# Fitting a nanobody to a response regulator receiver domain

The surface this nanobody covers is one face of a helix, together with neighbouring loops, on a response regulator receiver domain-containing protein from Bacillales. Charged side chains lie beside aromatic ones along the helix.

Target sequence: MIVEDDRKIAGYLYDFIEKYGYDVLTVDNFENLMDSFRAFRPDLVLLDINLPSFDGFYWCRQIRLESICPVIFISARTGEMDQVMALENGGDDFITKPFHPDVVMAKIRSQVRRAYGEYAVAHQERILQEEGTA

Starting nanobody: QVQLAETGGGLVQPGGARTLSCAASESILRNYNMGWYRQAPGKPRELVAEIFPGGLLYYGDSLKGRFTISRDNAANTVNLQMNNLAPEDTALYYCNADYFTLFDDTDYWGQGTQVTVSS

Every structure and outcome here is a model's prediction, not an experimental result. Residues are numbered sequentially along each chain, without an antibody numbering scheme. Each candidate is built on the template, meaning the best design so far, and compared with it.

## F100W

The binder's F100, in CDR3, rests against target residues K8, I9 and Y12. The predicted binding outcome for F100W, relative to the template, is a loss. The candidate has no reliable pose, perhaps because the larger ring fits poorly in the loop as it stands.

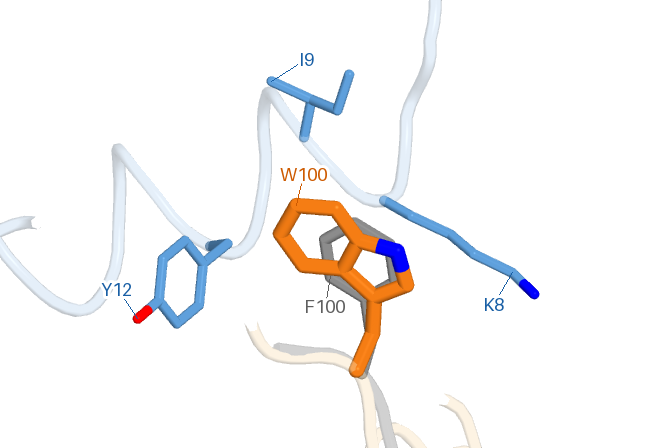
F100W beside target K8, I9 and Y12, with the old side chain gray, the new one orange and target residues blue. In every panel, a dashed line is a polar contact in that particular model; a bond that most other predictions lack is treated as absent in the text.

## D98N

D98, also in CDR3, lies against the target's K8 and forms a salt bridge with it. My read on the prediction for D98N: probably a gain in affinity. N98 only grazes K8, while binder residues L102 and F103 pick up contact with target P98. Giving up the bridge may let the loop settle against that nonpolar surface. D98N joins the template.

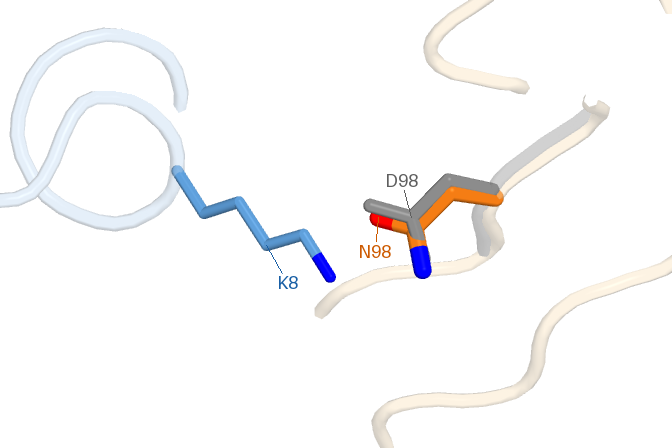
D98N with target K8.

## F100W with N98 in place

The binder's F100 still sits on target K8, I9 and Y12. Once F100W is made, the predicted interaction is severely undermined. No dependable pose emerges, so N98 apparently does not help accommodate tryptophan.

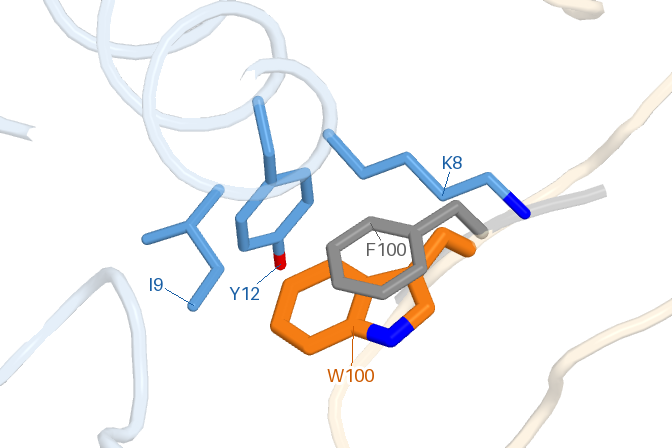
F100W with target K8, I9 and Y12.

## G54A

G54, in CDR2, makes a backbone hydrogen bond to the target's D15. Against the template, the computed outcome for G54A is a gain. Alanine keeps that bond and nestles against target Y14 and D15, while binder L56 reaches target T26. The added methyl group probably fills a small gap. A54 is carried forward.

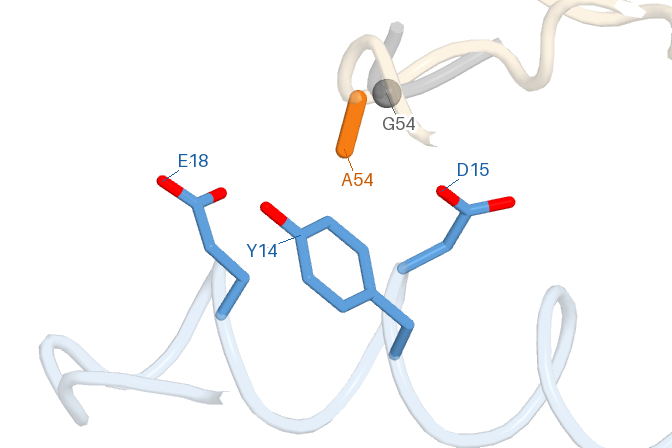
G54A near target Y14, D15 and E18.

## T101K

CDR3's T101 leans on the target's Y12. I read the prediction for T101K as a probable large loss in affinity. Lysine finds no lasting partner and binder P53 leaves target D15, although binder D107 gains a salt bridge to target K8. Compact threonine seems to suit the aromatic ring better than a long, charged chain does.

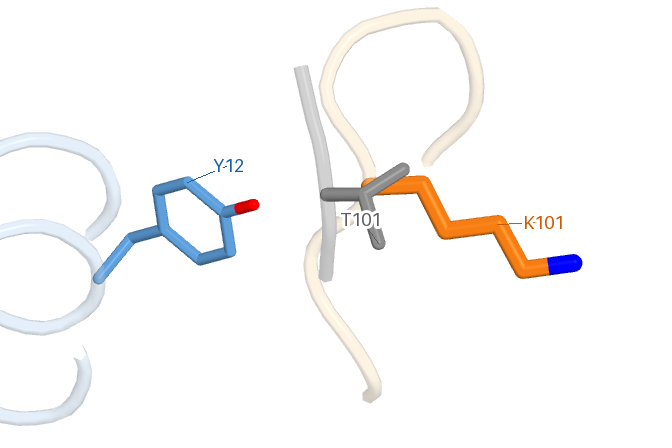
T101K with target Y12.

## E50Q + Y58D + D105N

The binder's E50 forms a salt bridge with target R7, Y58 lies against that same arginine, and D105 pairs with target K8. With these replacements made, the modelled interaction is greatly weakened.

Q50 and N105 scarcely reach their old partners. Binder Y37 loses its hydrogen bond to R7, and L56 leaves target T26. New salt bridges, from D58 to R7 and from D107 to K8, evidently fail to compensate, though no single replacement can be blamed.

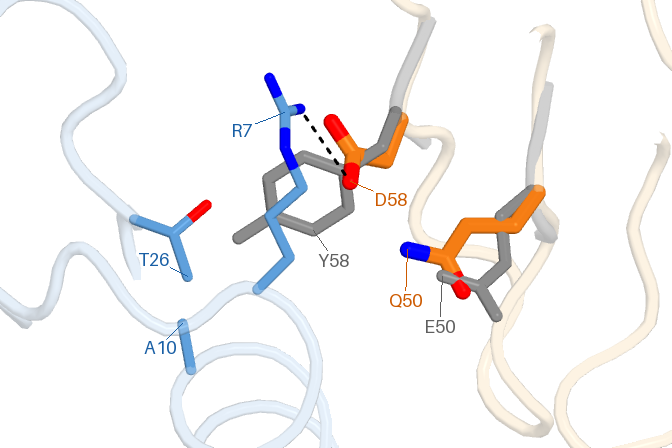
Y58D and E50Q with target R7, A10 and T26.

## F100W with N98 and A54 in place

In this template too, the binder's F100 touches target K8, I9 and Y12. The predicted outcome for F100W is a large loss. The pose is again uncertain, suggesting that the CDR2 improvement does nothing to ease the fit here.

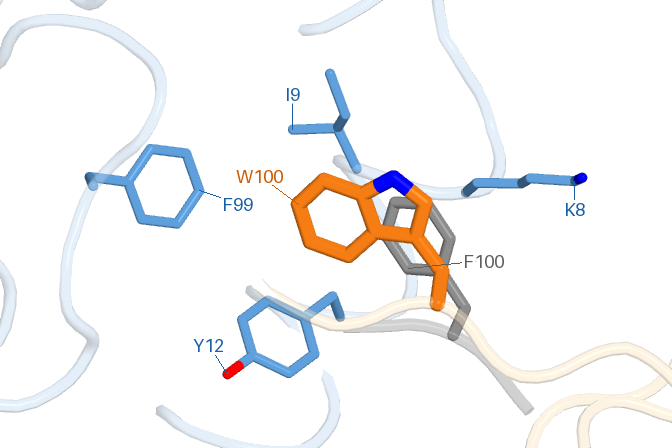
F100W among target K8, I9, Y12 and F99.

## R30G

R30, in CDR1, has no consistent contact with the target. My reading of the model on R30G: probably no real difference in affinity. Glycine makes no steady contact either, as fits a position outside the interface. The template keeps R30.

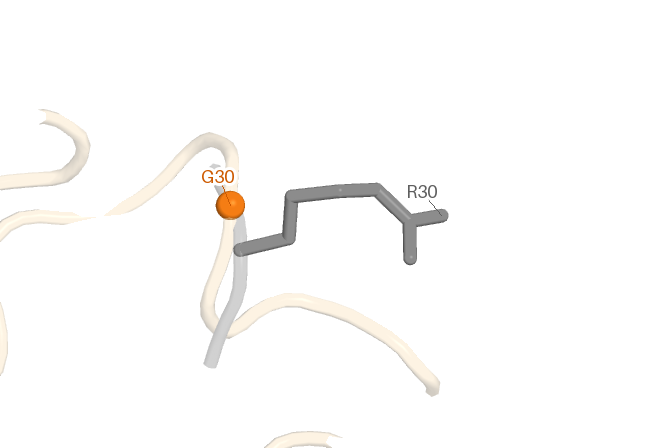
R30G, with no target residue near enough to draw.

## F52H

CDR2's F52 covers target K8 and G11. After F52H, the predicted interaction is badly undermined, and the binder cannot be placed with confidence. A glycine leaves a flat, exposed spot on a helix, which phenylalanine probably covers better than the smaller, more polar histidine.

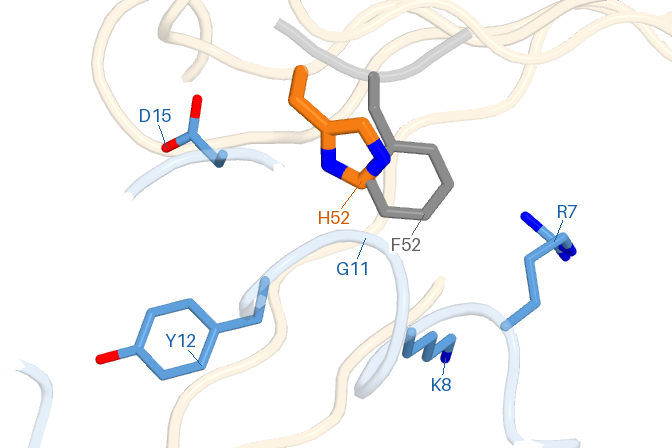
F52H with target R7, K8, G11, Y12 and D15.

## L56F + F100Y + D105E

Binder L56 touches target Y14 and T26, F100 sits on K8, I9 and Y12, and D105 pairs with K8. Compared with the template, the computed binding outcome is a large loss.

Yet all these contacts survive, and F56 adds target G11. Binder K64 also gains a salt bridge to target D28, and N98 a hydrogen bond to K8. The contacts do not explain this result, and the replacements' effects cannot be separated.

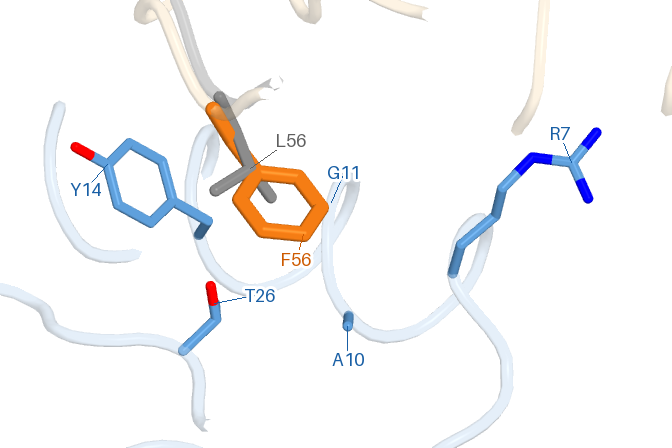
L56F with target R7, A10, G11, Y14 and T26.

## P53R

P53, in CDR2, rests on the target's D15. Here's my read on P53R: probably a loss in predicted affinity. Arginine does form a salt bridge with D15, but an exposed charge pair may be worth less than proline's ability to hold the loop in shape.

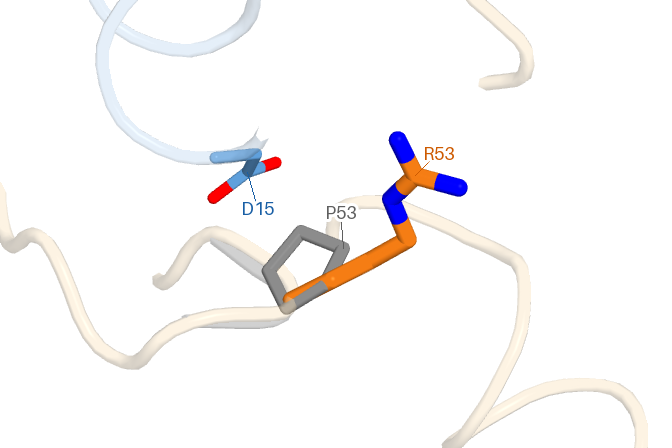
P53R with target D15.

## P53L + F100D + F103V

Binder P53 contacts target D15, F100 lies on K8, I9 and Y12, and F103 just brushes P98. Once all three are replaced, the modelled interaction is drastically weakened, with no trustworthy pose. Putting a charge against the greasy I9 is a plausible cause, but losing the proline or the F103 ring could also contribute.

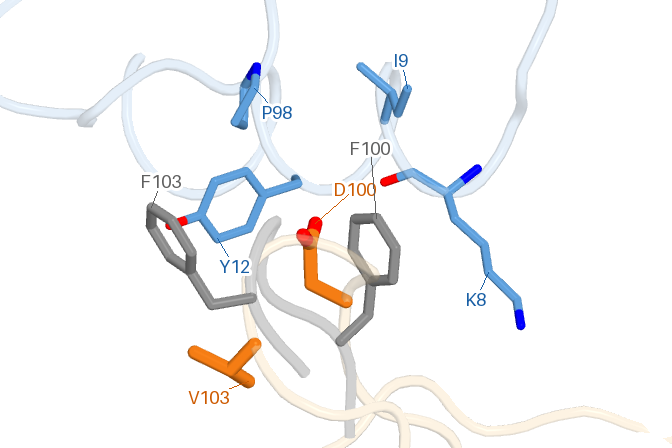
F100D and F103V, laid onto the earlier design's pose, with target K8, I9, Y12 and P98.

## Y58A

CDR2's Y58 lies against the target's R7. The predicted outcome for Y58A is a large loss relative to the template, and no clear pose remains. Aromatic rings make good partners for arginine's flat, charged end, and alanine probably leaves it unsupported.

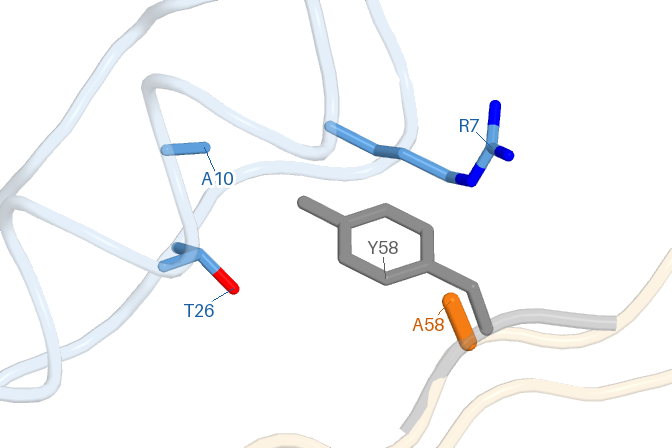
Y58A with target R7, A10 and T26.

## Y58Q

This replacement also removes the binder tyrosine that rests on target R7. From the prediction, my read on Y58Q is probably a steep drop in affinity. The binding pose is unresolved, suggesting that a longer, polar side chain is no substitute for the ring.

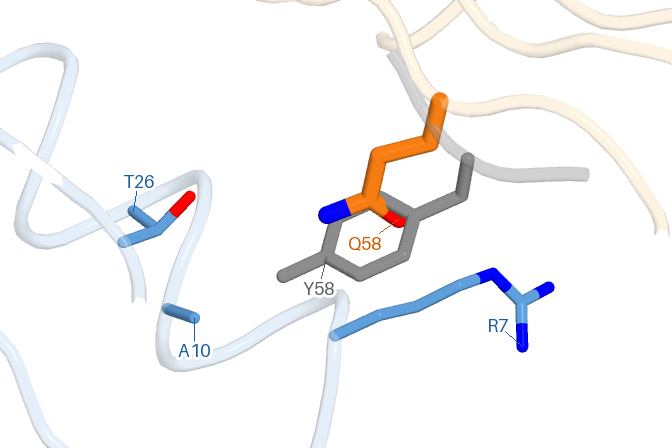
Y58Q with target R7, A10 and T26.

## R30G + F100W + L102F

Binder R30 has no steady partner, F100 touches target K8, I9 and Y12, and L102 touches Y12, P98 and F99. With these replacements made, the predicted interaction is strengthened.

W100 keeps the old ring's partners, while F102 spans target I9, K97, P98 and F99. Target K8 trades its salt bridge with binder D105 for one with E50, plus a hydrogen bond from N98.

Alone, R30G is neutral and F100W is harmful, so F102 may supply extra packing or help tryptophan fit. No candidate tests L102F by itself, which leaves the credit with the combination. All three enter the template.

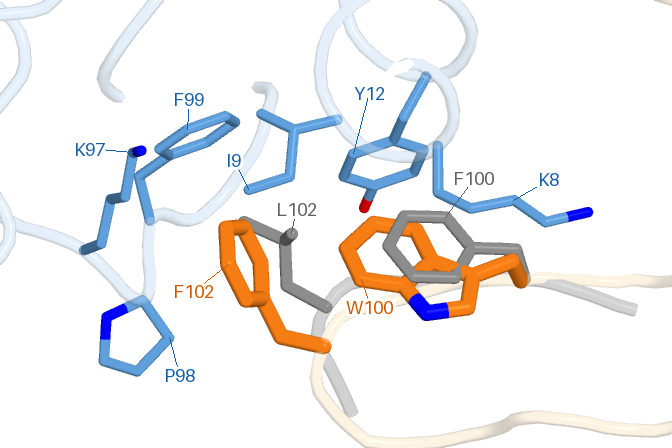
L102F and F100W with target K8, I9, Y12, K97, P98 and F99.

## N33A

CDR1's N33 makes only glancing contact with target K8 and D15. The computed outcome for N33A, against the new template, is a gain. Alanine has no steady contact of its own, but K8 returns to binder D105, dropping its bonds to E50 and N98. Removing a poorly engaged polar group may let the lysine settle more comfortably. A33 is kept.

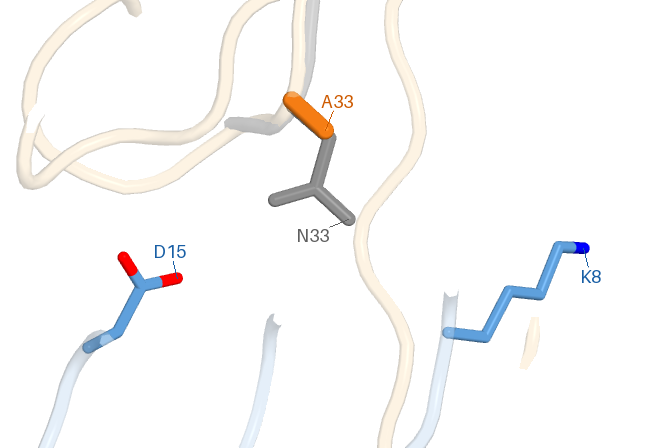
N33A near target K8 and D15.

## F102G

The binder's F102 now lies across target I9, Y12, K97, P98 and F99. I read F102G as a probable large loss in predicted affinity. Glycine only skims P98 and F99. Binder W100 and F103 gain contact with F99, and N98 with K8, but A54 loses target E18 and L56 loses T26. Emptying this hydrophobic site seems to disturb even the CDR2 side of the interface.

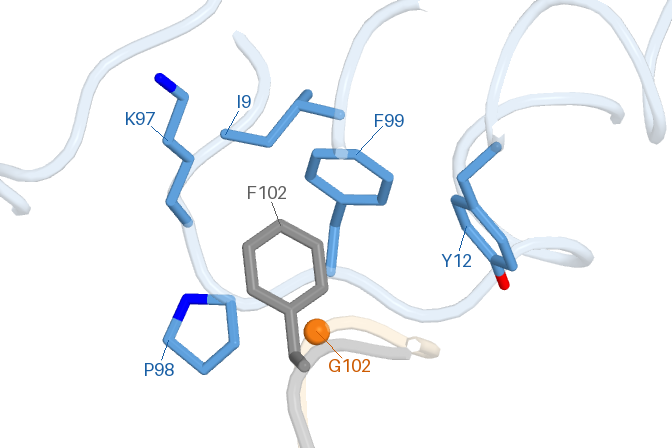
F102G with target I9, Y12, K97, P98 and F99.

## Y58Q with G30, A33, W100 and F102 in place

The binder's Y58 still rests on target R7. Once Y58Q is made, the modelled interaction is sharply undermined. This time glutamine has a defined place, touching R7 and hydrogen bonding to its backbone. Even so, those contacts apparently cannot match a broad aromatic face.

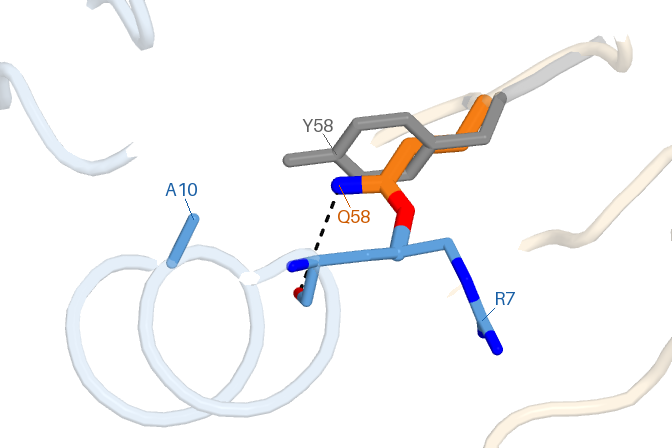
Y58Q with target R7 and A10.

## What this target wants from a binder

The best design carries R30G + N33A + G54A + D98N + F100W + L102F. It is predicted to bind far better than the starting nanobody, with a confidently modelled interface.

Final sequence: QVQLAETGGGLVQPGGARTLSCAASESILGNYAMGWYRQAPGKPRELVAEIFPAGLLYYGDSLKGRFTISRDNAANTVNLQMNNLAPEDTALYYCNANYWTFFDDTDYWGQGTQVTVSS

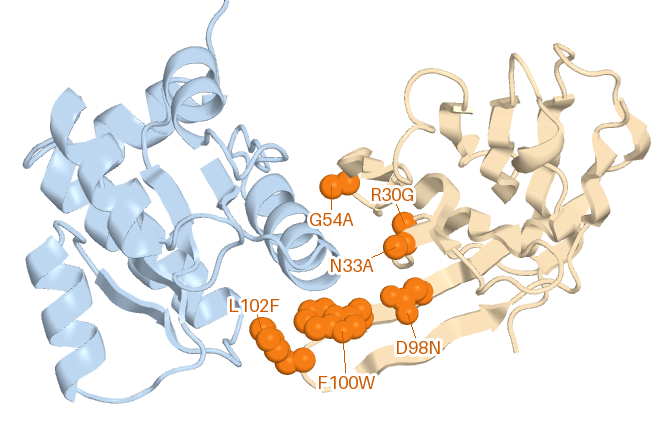
The final complex, with the target pale blue, the binder pale orange and side chains that differ from the start as orange spheres.

Around target R7, the predictions favor tyrosine at binder position 58, supported by the E50 salt bridge and framework residues Y37 and L47. Along the helix, they favor phenylalanine at 52 over target G11, proline at 53 against D15, and alanine at 54 touching Y14, D15 and E18. Binder L56 extends this patch to target T26.

In CDR3, they favor large hydrophobic rings at 100 and 102, covering target I9, Y12 and the K97 to F99 loop, with threonine kept at 101 and F103 against target P98. Tryptophan at 100 is favored only in designs that also carry F102 and G30. Near target K8, the preferred arrangement is an acidic D105, a neutral N98 and a small A33.

The predictions argue against removing the rings at 58 or 102, putting histidine at 52, or placing long, positive side chains at 53 or 101. On this surface, they give little reason to trade close packing for another salt bridge.